# Substitutions in a nanobody directed at an ArsR family regulator

The target was an ArsR family transcriptional regulator from Desulfovibrionaceae, possibly a single domain of the full protein. The site examined comprised helical surfaces and adjoining loops.

Target sequence: MKNRTLDALQGACRRAVILRFLSEDPDHAMETRLLRSALKAVSYGVPLRQVNEDAAWLELRGLVACENAEDMLIVRITRRGLDVVAGDETVDGVERSYMEM

Starting nanobody: QVQLQESGGGLVQPGGSLRLSCAASGRLFGVLSDSWFRQAPGKEREFVAVAFYLFGVEFYADSVQGRFTVSRDDAKNTVYLQMNSLKPEDTAVYYCAIVDRLPSGRTETYWGQGTQVTVSA

Predicted structure:
């Protein structure tokens, strides 16, 4: 999927990577501080606030469900989110070509 | 279908080492991750370690960081958890999990039956 602005492309790729990490977790869920560490390890290091914003963005579109547990935010991938990772559905703002890699 | 079998648990003194194995029987198509969890009696299952294969990264719970290491032998469809400097608080049933990507593109998670690790004098 072509994207002309660097910020939009970076966001689309980062959200795709978030969905992939969640899909590869055996509980299909990760706390956002762990997600931040995972993102940093693959060169998508961002502040925790950005991870929280991405999780909210994904939840608004039904790709994840977010749960508060005390002072932790837990992000769980939904069936629709799994369909996006599998390539059965596309969503503007989530990079498809990166997931095929 | 795919079944996971843990082994290598047992009784060990504090400071000792154990290596847990998790052997998969059946056909795996494209393993995405392997994980280890543990559960002590009366406690909730807790995360111990995970390796994400395509990204090439590993994560460990703070309580085991620097003491435990995950590894694998693809030829044997077996994953390992090396546990060093064991402490009484590591006492638990240890479970492995593997996430596999099927030809359909969907993922399937398999869990082992668990192996007991007991650390006591």
């Amino acid at each position: 999927m072509k994207n002309r602005t660097l910020d939009a492309l970076q966001g689309a790729c980062r959200r795709a990577v978030i969905l992939r990490f969640l899909s590869e977790d055996p509980d299909h869920a990760m706390e956002t501080r762990l997600l931040r560490s995972a993102l940093k390890a693959v060169s998508y290091g961002v502040p925790l606030r950005q991870v929280n914003e991405d999780a909210a963005w994904l939840e608004l579109r039904g790709l994840v469900a977010c749960e508060n547990a005390e002072d932790m935010l837990i992000v769980r991938i939904t069936r629709r989110g799994l369909d996006v990772v599998a390539g059965d559905e596309t969503v503007d703002g989530v990079e498809r070509s990166y997931m095929e890699m | 279908q795919v079944q996971l079998q843990e082994s290598g648990g047992g009784l060990v003194q504090p400071g000792g080492s154990l290596r847990l194995s998790c052997a998969a029987s059946g056909r795996l198509f494209g393993v995405l991750s392997d994980s280890w969890f543990r559960q002590a009696p009366g406690k909730e299952r807790e995360f111990v370690a995970v390796a994400f294969y395509l990204f090439g990264v590993e994560f460990y719970a703070d309580s085991v960081q620097g003491r435990f290491t995950v590894s694998r032998d693809d030829a044997k469809n077996t994953v390992y958890l090396q546990m060093n400097s064991l402490k009484p608080e590591d006492t638990a049933v240890y479970y492995c999990a593997i996430v596999d990507r099927l030809p359909s593109g969907r993922t399937e998670t398999y869990w082992g039956q668990g192996t007991q690790v007991t650390v006591s004098a």

Structures were computer models, and all binding effects were predicted from them rather than measured. Residues are numbered sequentially along each chain, not by an antibody convention. Each variant was compared with the template, meaning the best design up to that point. The first template was the starting nanobody, which could not be placed reliably on the target.

## 1. Ala97 and Arg101

Changing alanine 97 to valine and arginine 101 to leucine, both in CDR3, gave lower predicted binding strength than the template. Both substitutions added hydrophobic character, but neither design adopted a dependable orientation, so contacts could not explain the difference.

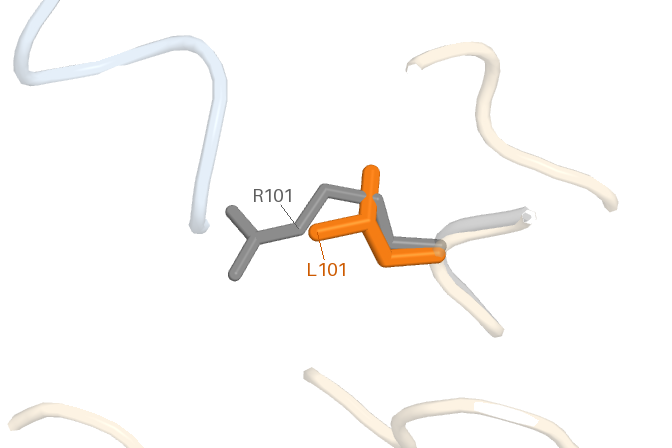
Arginine 101 to leucine, with the old binder overlaid on the new pose and no target residue near enough to draw; close-ups show old side chains in gray, new ones in orange and target residues in blue. Each close-up shows one of several predicted models, with close polar atoms joined by dashes; the discussion ignores those that don't recur across predictions.

## 2. Arg106

With arginine 106 to tyrosine in CDR3, predicted binding rose sharply. A well-defined complex emerged, in which Tyr106 lay against target Arg79, Leu82, Asp83, Ala86 and Asp88 and hydrogen-bonded to both aspartates. Tyrosine probably suited this mixed patch because its ring can cover nonpolar side chains while its hydroxyl engages carboxylates. This variant became the template.

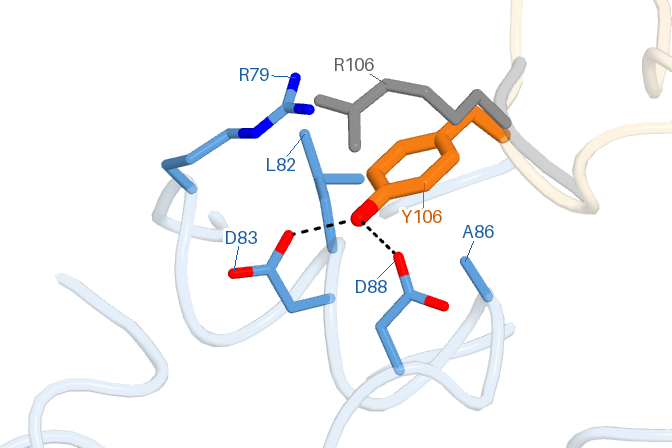
Arginine 106 to tyrosine, with target Arg79, Leu82, Asp83, Ala86 and Asp88.

## 3. Val57

The binder carrying valine 57 to tyrosine in CDR2 greatly underperformed the template in predicted binding. Val57 had nestled against target Phe21 and Ala41, whereas the variant had no reliable placement. The much larger tyrosine may not have fitted this hydrophobic space.

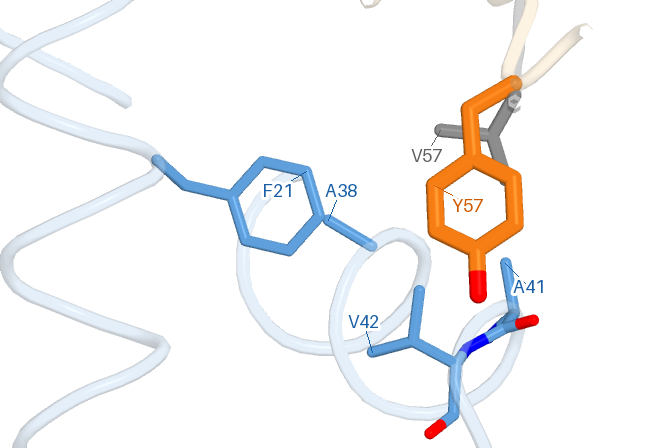
Valine 57 to tyrosine, overlaid on the template's pose, with target Phe21, Ala38, Ala41 and Val42.

## 4. Glu58 and Ser104

Between the template and a variant with glutamate 58 to threonine (CDR2) and serine 104 to aspartate (CDR3), the better predicted binder was the variant. Position 58 made no consistent contact in either design, and position 104 only grazed target Ala86 in both. Binder Arg101 lost a hydrogen bond to the backbone of target Met99. These contacts did not account for the gain. Both substitutions entered the template.

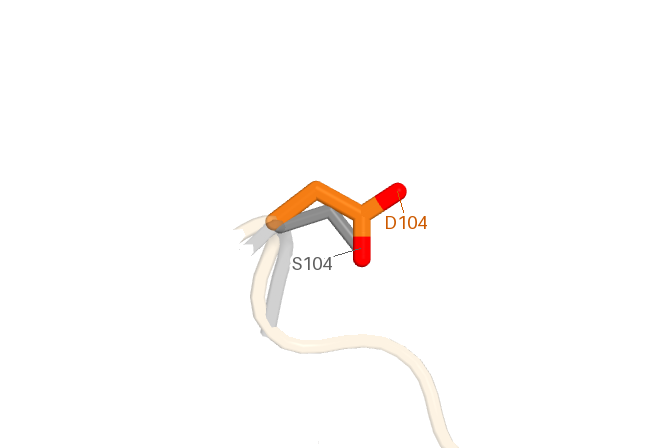
Serine 104 to aspartate, with no target residue near enough to draw.

## 5. Gly56 and Tyr106

Glycine 56 to lysine in CDR2, together with tyrosine 106 to arginine, rendered the binder far less potent in the prediction. Gly56 had made no lasting contact, but Tyr106 had covered target Leu82 and Ala86 and hydrogen-bonded to Asp83 and Asp88. The complex became uncertain again, as in the earlier designs with Arg106. This suggested that positive charge near the aspartates could not replace the ring, although Lys56 may also have contributed.

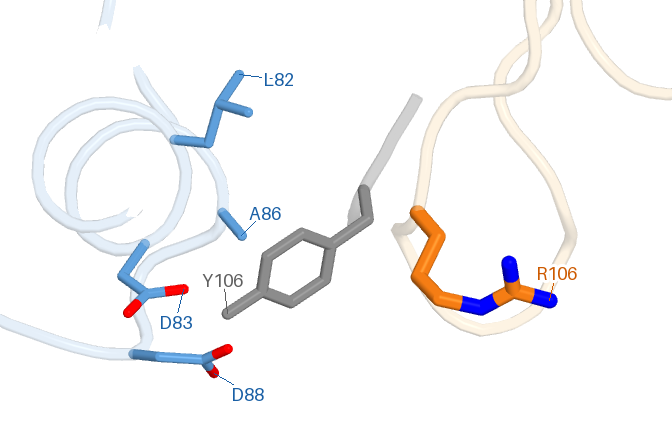
Tyrosine 106 to arginine, with target Leu82, Asp83, Ala86 and Asp88.

## 6. Val57 and Phe59

Predicted binding strength for valine 57 to phenylalanine with phenylalanine 59 to methionine, both in CDR2, was much lower than for the template. Val57 had touched target Phe21 and Ala41, and Phe59 had rested on Leu34, Ser37 and Ala38. The variant could not be positioned with confidence. Both positions remained hydrophobic, so shape probably mattered, though the two effects could not be separated.

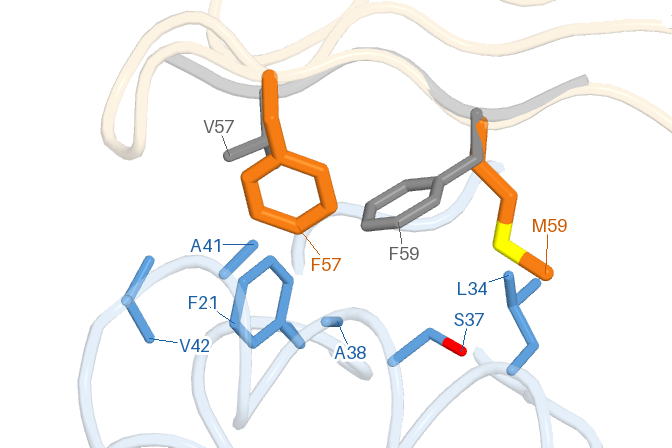
Valine 57 to phenylalanine and phenylalanine 59 to methionine, overlaid on the template's pose, with target Phe21, Leu34, Ser37, Ala38, Ala41 and Val42.

## 7. Arg101 and Thr107

Given arginine 101 to isoleucine and threonine 107 to aspartate in CDR3, computed binding dropped steeply. Arg101 had sat near the similarly charged target Arg20, and Thr107 had hydrogen-bonded to target His28. No dependable complex remained. Any relief of repulsion may have been outweighed by disturbing that bond, or Arg101 may have had a role that its contacts did not reveal.

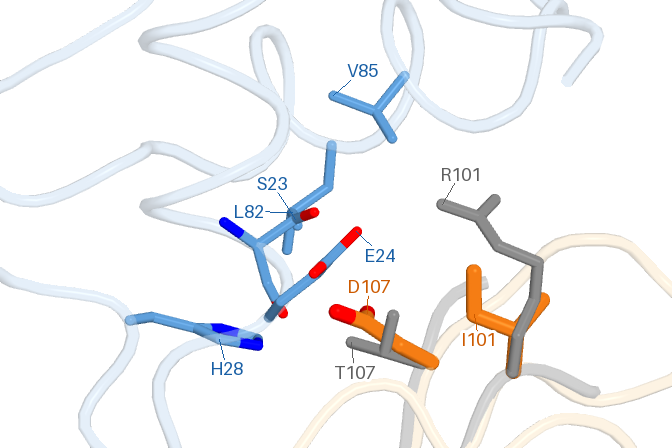
Arginine 101 to isoleucine and threonine 107 to aspartate, overlaid on the template's pose, with target Ser23, Glu24, His28, Leu82 and Val85.

## 8. Glu108

The binder with glutamate 108 to arginine in CDR3 fell far short of the template in modelled binding. Glu108 had no persistent contact with the target, yet this charge reversal left the binder's orientation unresolved. The contacts offered no explanation.

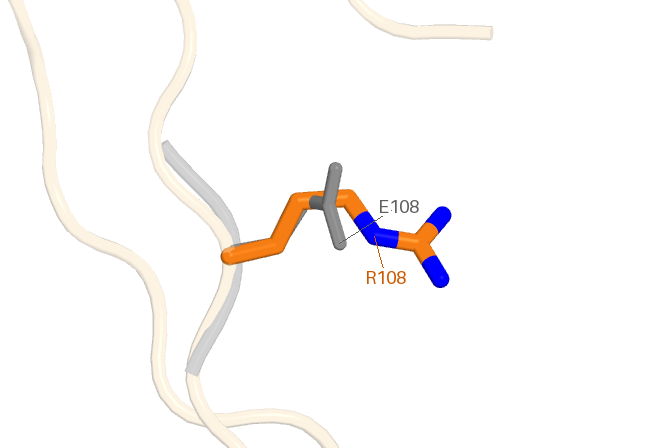
Glutamate 108 to arginine, overlaid on the template's pose, with no target residue near enough to draw.

## 9. Phe52 and Asp104

Of the template and a variant with phenylalanine 52 to tyrosine (CDR2) and aspartate 104 to glutamate (CDR3), the template was predicted to bind much better. Phe52 had packed against target Phe21, Glu24 and Met30, while Asp104 had only brushed Ala86. The variant lacked a reliable binding mode. An added hydroxyl may have been hard to accommodate at position 52, but an effect of the longer Glu104 was not excluded.

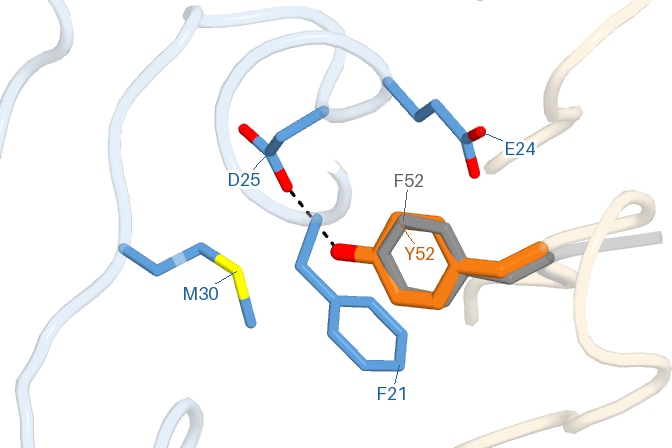
Phenylalanine 52 to tyrosine, with target Phe21, Glu24, Asp25 and Met30.

## 10. Ser35 and Phe59

Serine 35 to leucine (CDR1) and phenylalanine 59 to leucine (CDR2) together made the binder far less potent, as computed. Ser35 had abutted target Pro26, and Phe59 had lain across Leu34, Ser37 and Ala38. The variant's placement was uncertain. Leu35 may have crowded the proline, and Leu59, like methionine before it, lacked a flat ring to cover the helix.

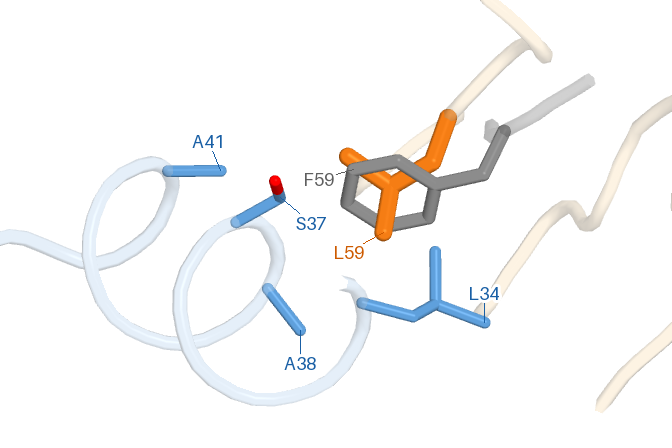
Phenylalanine 59 to leucine, with target Leu34, Ser37, Ala38 and Ala41.

## 11. Val57

Binding strength for valine 57 to serine was predicted to be far below that of the template. With the valine that had met target Phe21 and Ala41 gone, no well-defined complex was obtained. Serine was probably too small and polar. Taken with the tyrosine and phenylalanine variants, this suggested a need for a compact hydrophobic side chain.

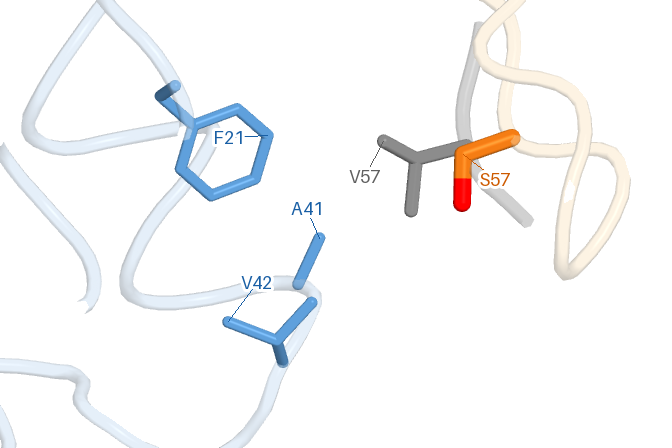
Valine 57 to serine, overlaid on the template's pose, with target Phe21, Ala41 and Val42.

## 12. Glu108 and Thr109

With glutamate 108 to arginine and threonine 109 to serine in CDR3, predicted binding rose. Position 108 still made no consistent contact. Ser109 kept the threonine's packing against target Pro26 and added a hydrogen bond to its backbone. Elsewhere, binder Phe59 reached target Ala41, Val99 met Asp25, and Thr107 hydrogen-bonded to the Ser23 backbone.

This design differed from variant 8 only at position 109, so serine made the difference when Arg108 was present, perhaps because losing a methyl group let the loop settle closer. Whether Arg108 itself helped remained unknown. Both substitutions were carried into the template.

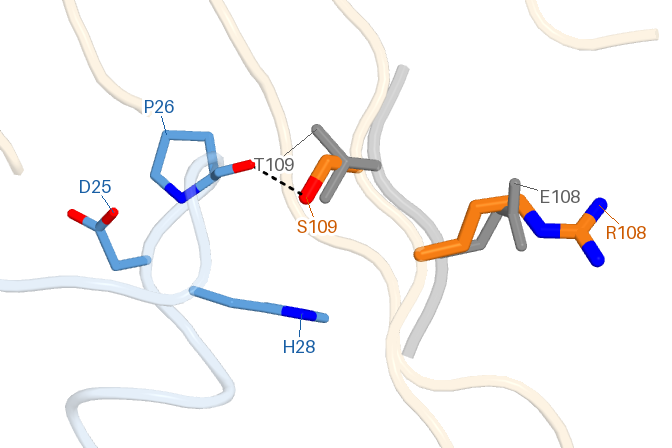
Glutamate 108 to arginine and threonine 109 to serine, with target Asp25, Pro26 and His28.

## 13. Phe55 and Tyr106

The binder carrying phenylalanine 55 to histidine (CDR2) and tyrosine 106 to histidine (CDR3) was predicted to underperform the template by a wide margin. Phe55 had been set among target Val17, Arg20, Phe21, Glu24 and Val42, while Tyr106 had engaged Leu82, Asp83, Ala86 and Asp88. The variant found no dependable orientation. Histidine's smaller, more polar ring may have served poorly at either site or both.

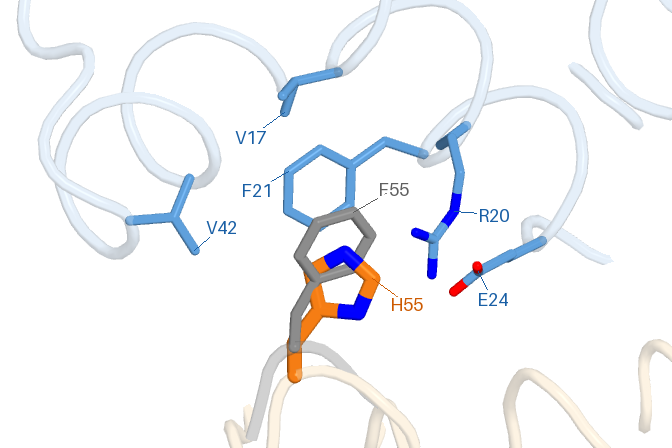
Phenylalanine 55 to histidine, overlaid on the template's pose, with target Val17, Arg20, Phe21, Glu24 and Val42.

## 14. Ser33

Between the template and the serine 33 to lysine variant in CDR1, the prediction strongly favored the template. Ser33 had hydrogen-bonded to the backbone of target Glu24, and the variant could not be reliably placed. Despite the acidic target residues nearby, lysine was probably too long for this close approach to the main chain.

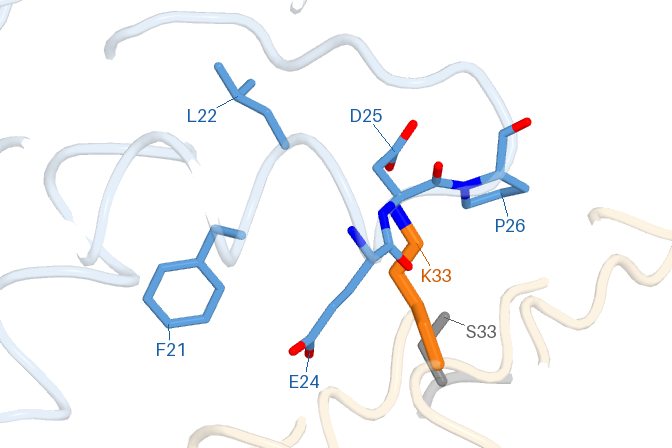
Serine 33 to lysine, overlaid on the template's pose, with target Phe21, Leu22, Glu24, Asp25 and Pro26.

## 15. Phe55 and Tyr106

Phenylalanine 55 to methionine with tyrosine 106 to leucine greatly reduced the binder's expected potency. Met55 still touched target Val17, Arg20 and Phe21 but no longer Glu24 or Val42. Leu106 retained neither the tyrosine's packing nor its hydrogen bonds to Asp83 and Asp88. Binder Val57 gained contact with target Val42, but Phe52 lost Met30, Phe59 lost Ala41 and Val99 lost Asp25. Hydrophobicity alone apparently could not replace this pair of aromatic residues.

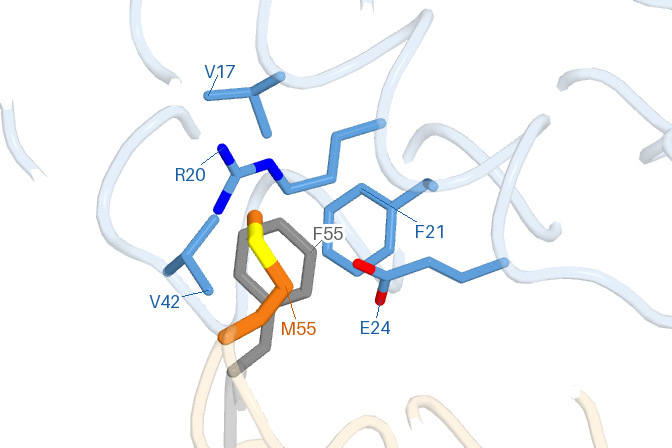
Phenylalanine 55 to methionine, with target Val17, Arg20, Phe21, Glu24 and Val42.

## 16. Ala97 and Val99

Computed binding strength for alanine 97 to leucine with valine 99 to asparagine, both in CDR3, was much lower than for the template. Ala97 had touched target Pro26, and Val99 had lain along Glu24, Asp25 and Pro26. The variant's binding mode was unresolved. Extra bulk at 97, added polarity at 99, or both may have spoiled the fit around this loop.

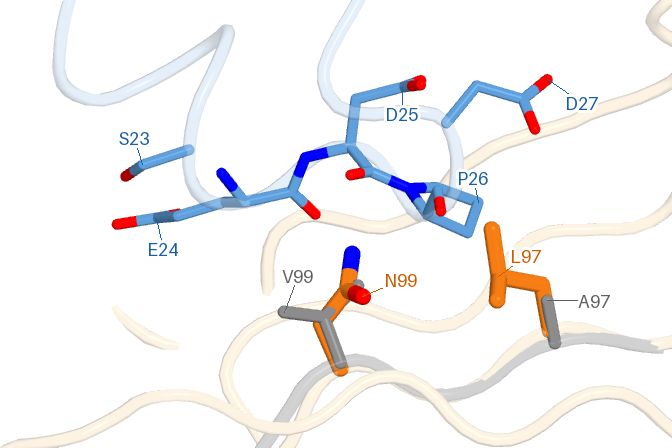
Alanine 97 to leucine and valine 99 to asparagine, overlaid on the template's pose, with target Ser23, Glu24, Asp25, Pro26 and Asp27.

## Final design and target preferences

Variant 12 was the best overall, with a confidently modelled interface and far better predicted binding than the starting nanobody. It carried Thr58, Asp104, Tyr106, Arg108 and Ser109.

Final nanobody: QVQLQESGGGLVQPGGSLRLSCAASGRLFGVLSDSWFRQAPGKEREFVAVAFYLFGVTFYADSVQGRFTVSRDDAKNTVYLQMNSLKPEDTAVYYCAIVDRLPDGYTRSYWGQGTQVTVSA

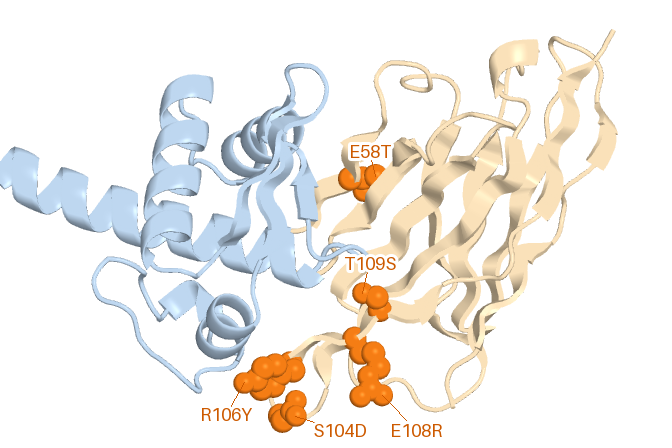
The final complex, with the target in pale blue, the binder in pale orange and side chains that differ from the start as orange spheres.

The predictions favored tyrosine at binder position 106, packing on target Leu82 and Ala86 and hydrogen-bonding to Asp83 and Asp88. On the helical surface around target Phe21, Leu34 and Ala41, they favored a compact valine at 57 among phenylalanines at 52, 55 and 59, although those phenylalanines were only replaced alongside other substitutions.

Along target Ser23 to His28, they favored small side chains: Ser33, Thr107 and Ser109 for backbone hydrogen bonds, and Ser35, Ala97 and Val99 for close packing on Pro26. The binder's framework also took part, with Phe37 and Trp111 against target Pro26, Phe47 against Leu34 and Arg45 in a salt bridge with Asp27, though these positions were never varied.

The predictions argued against replacing the tested aromatic residues, putting a ring or a small polar residue at 57, adding bulk beside target Glu24 to Pro26, and introducing Arg108 without Ser109.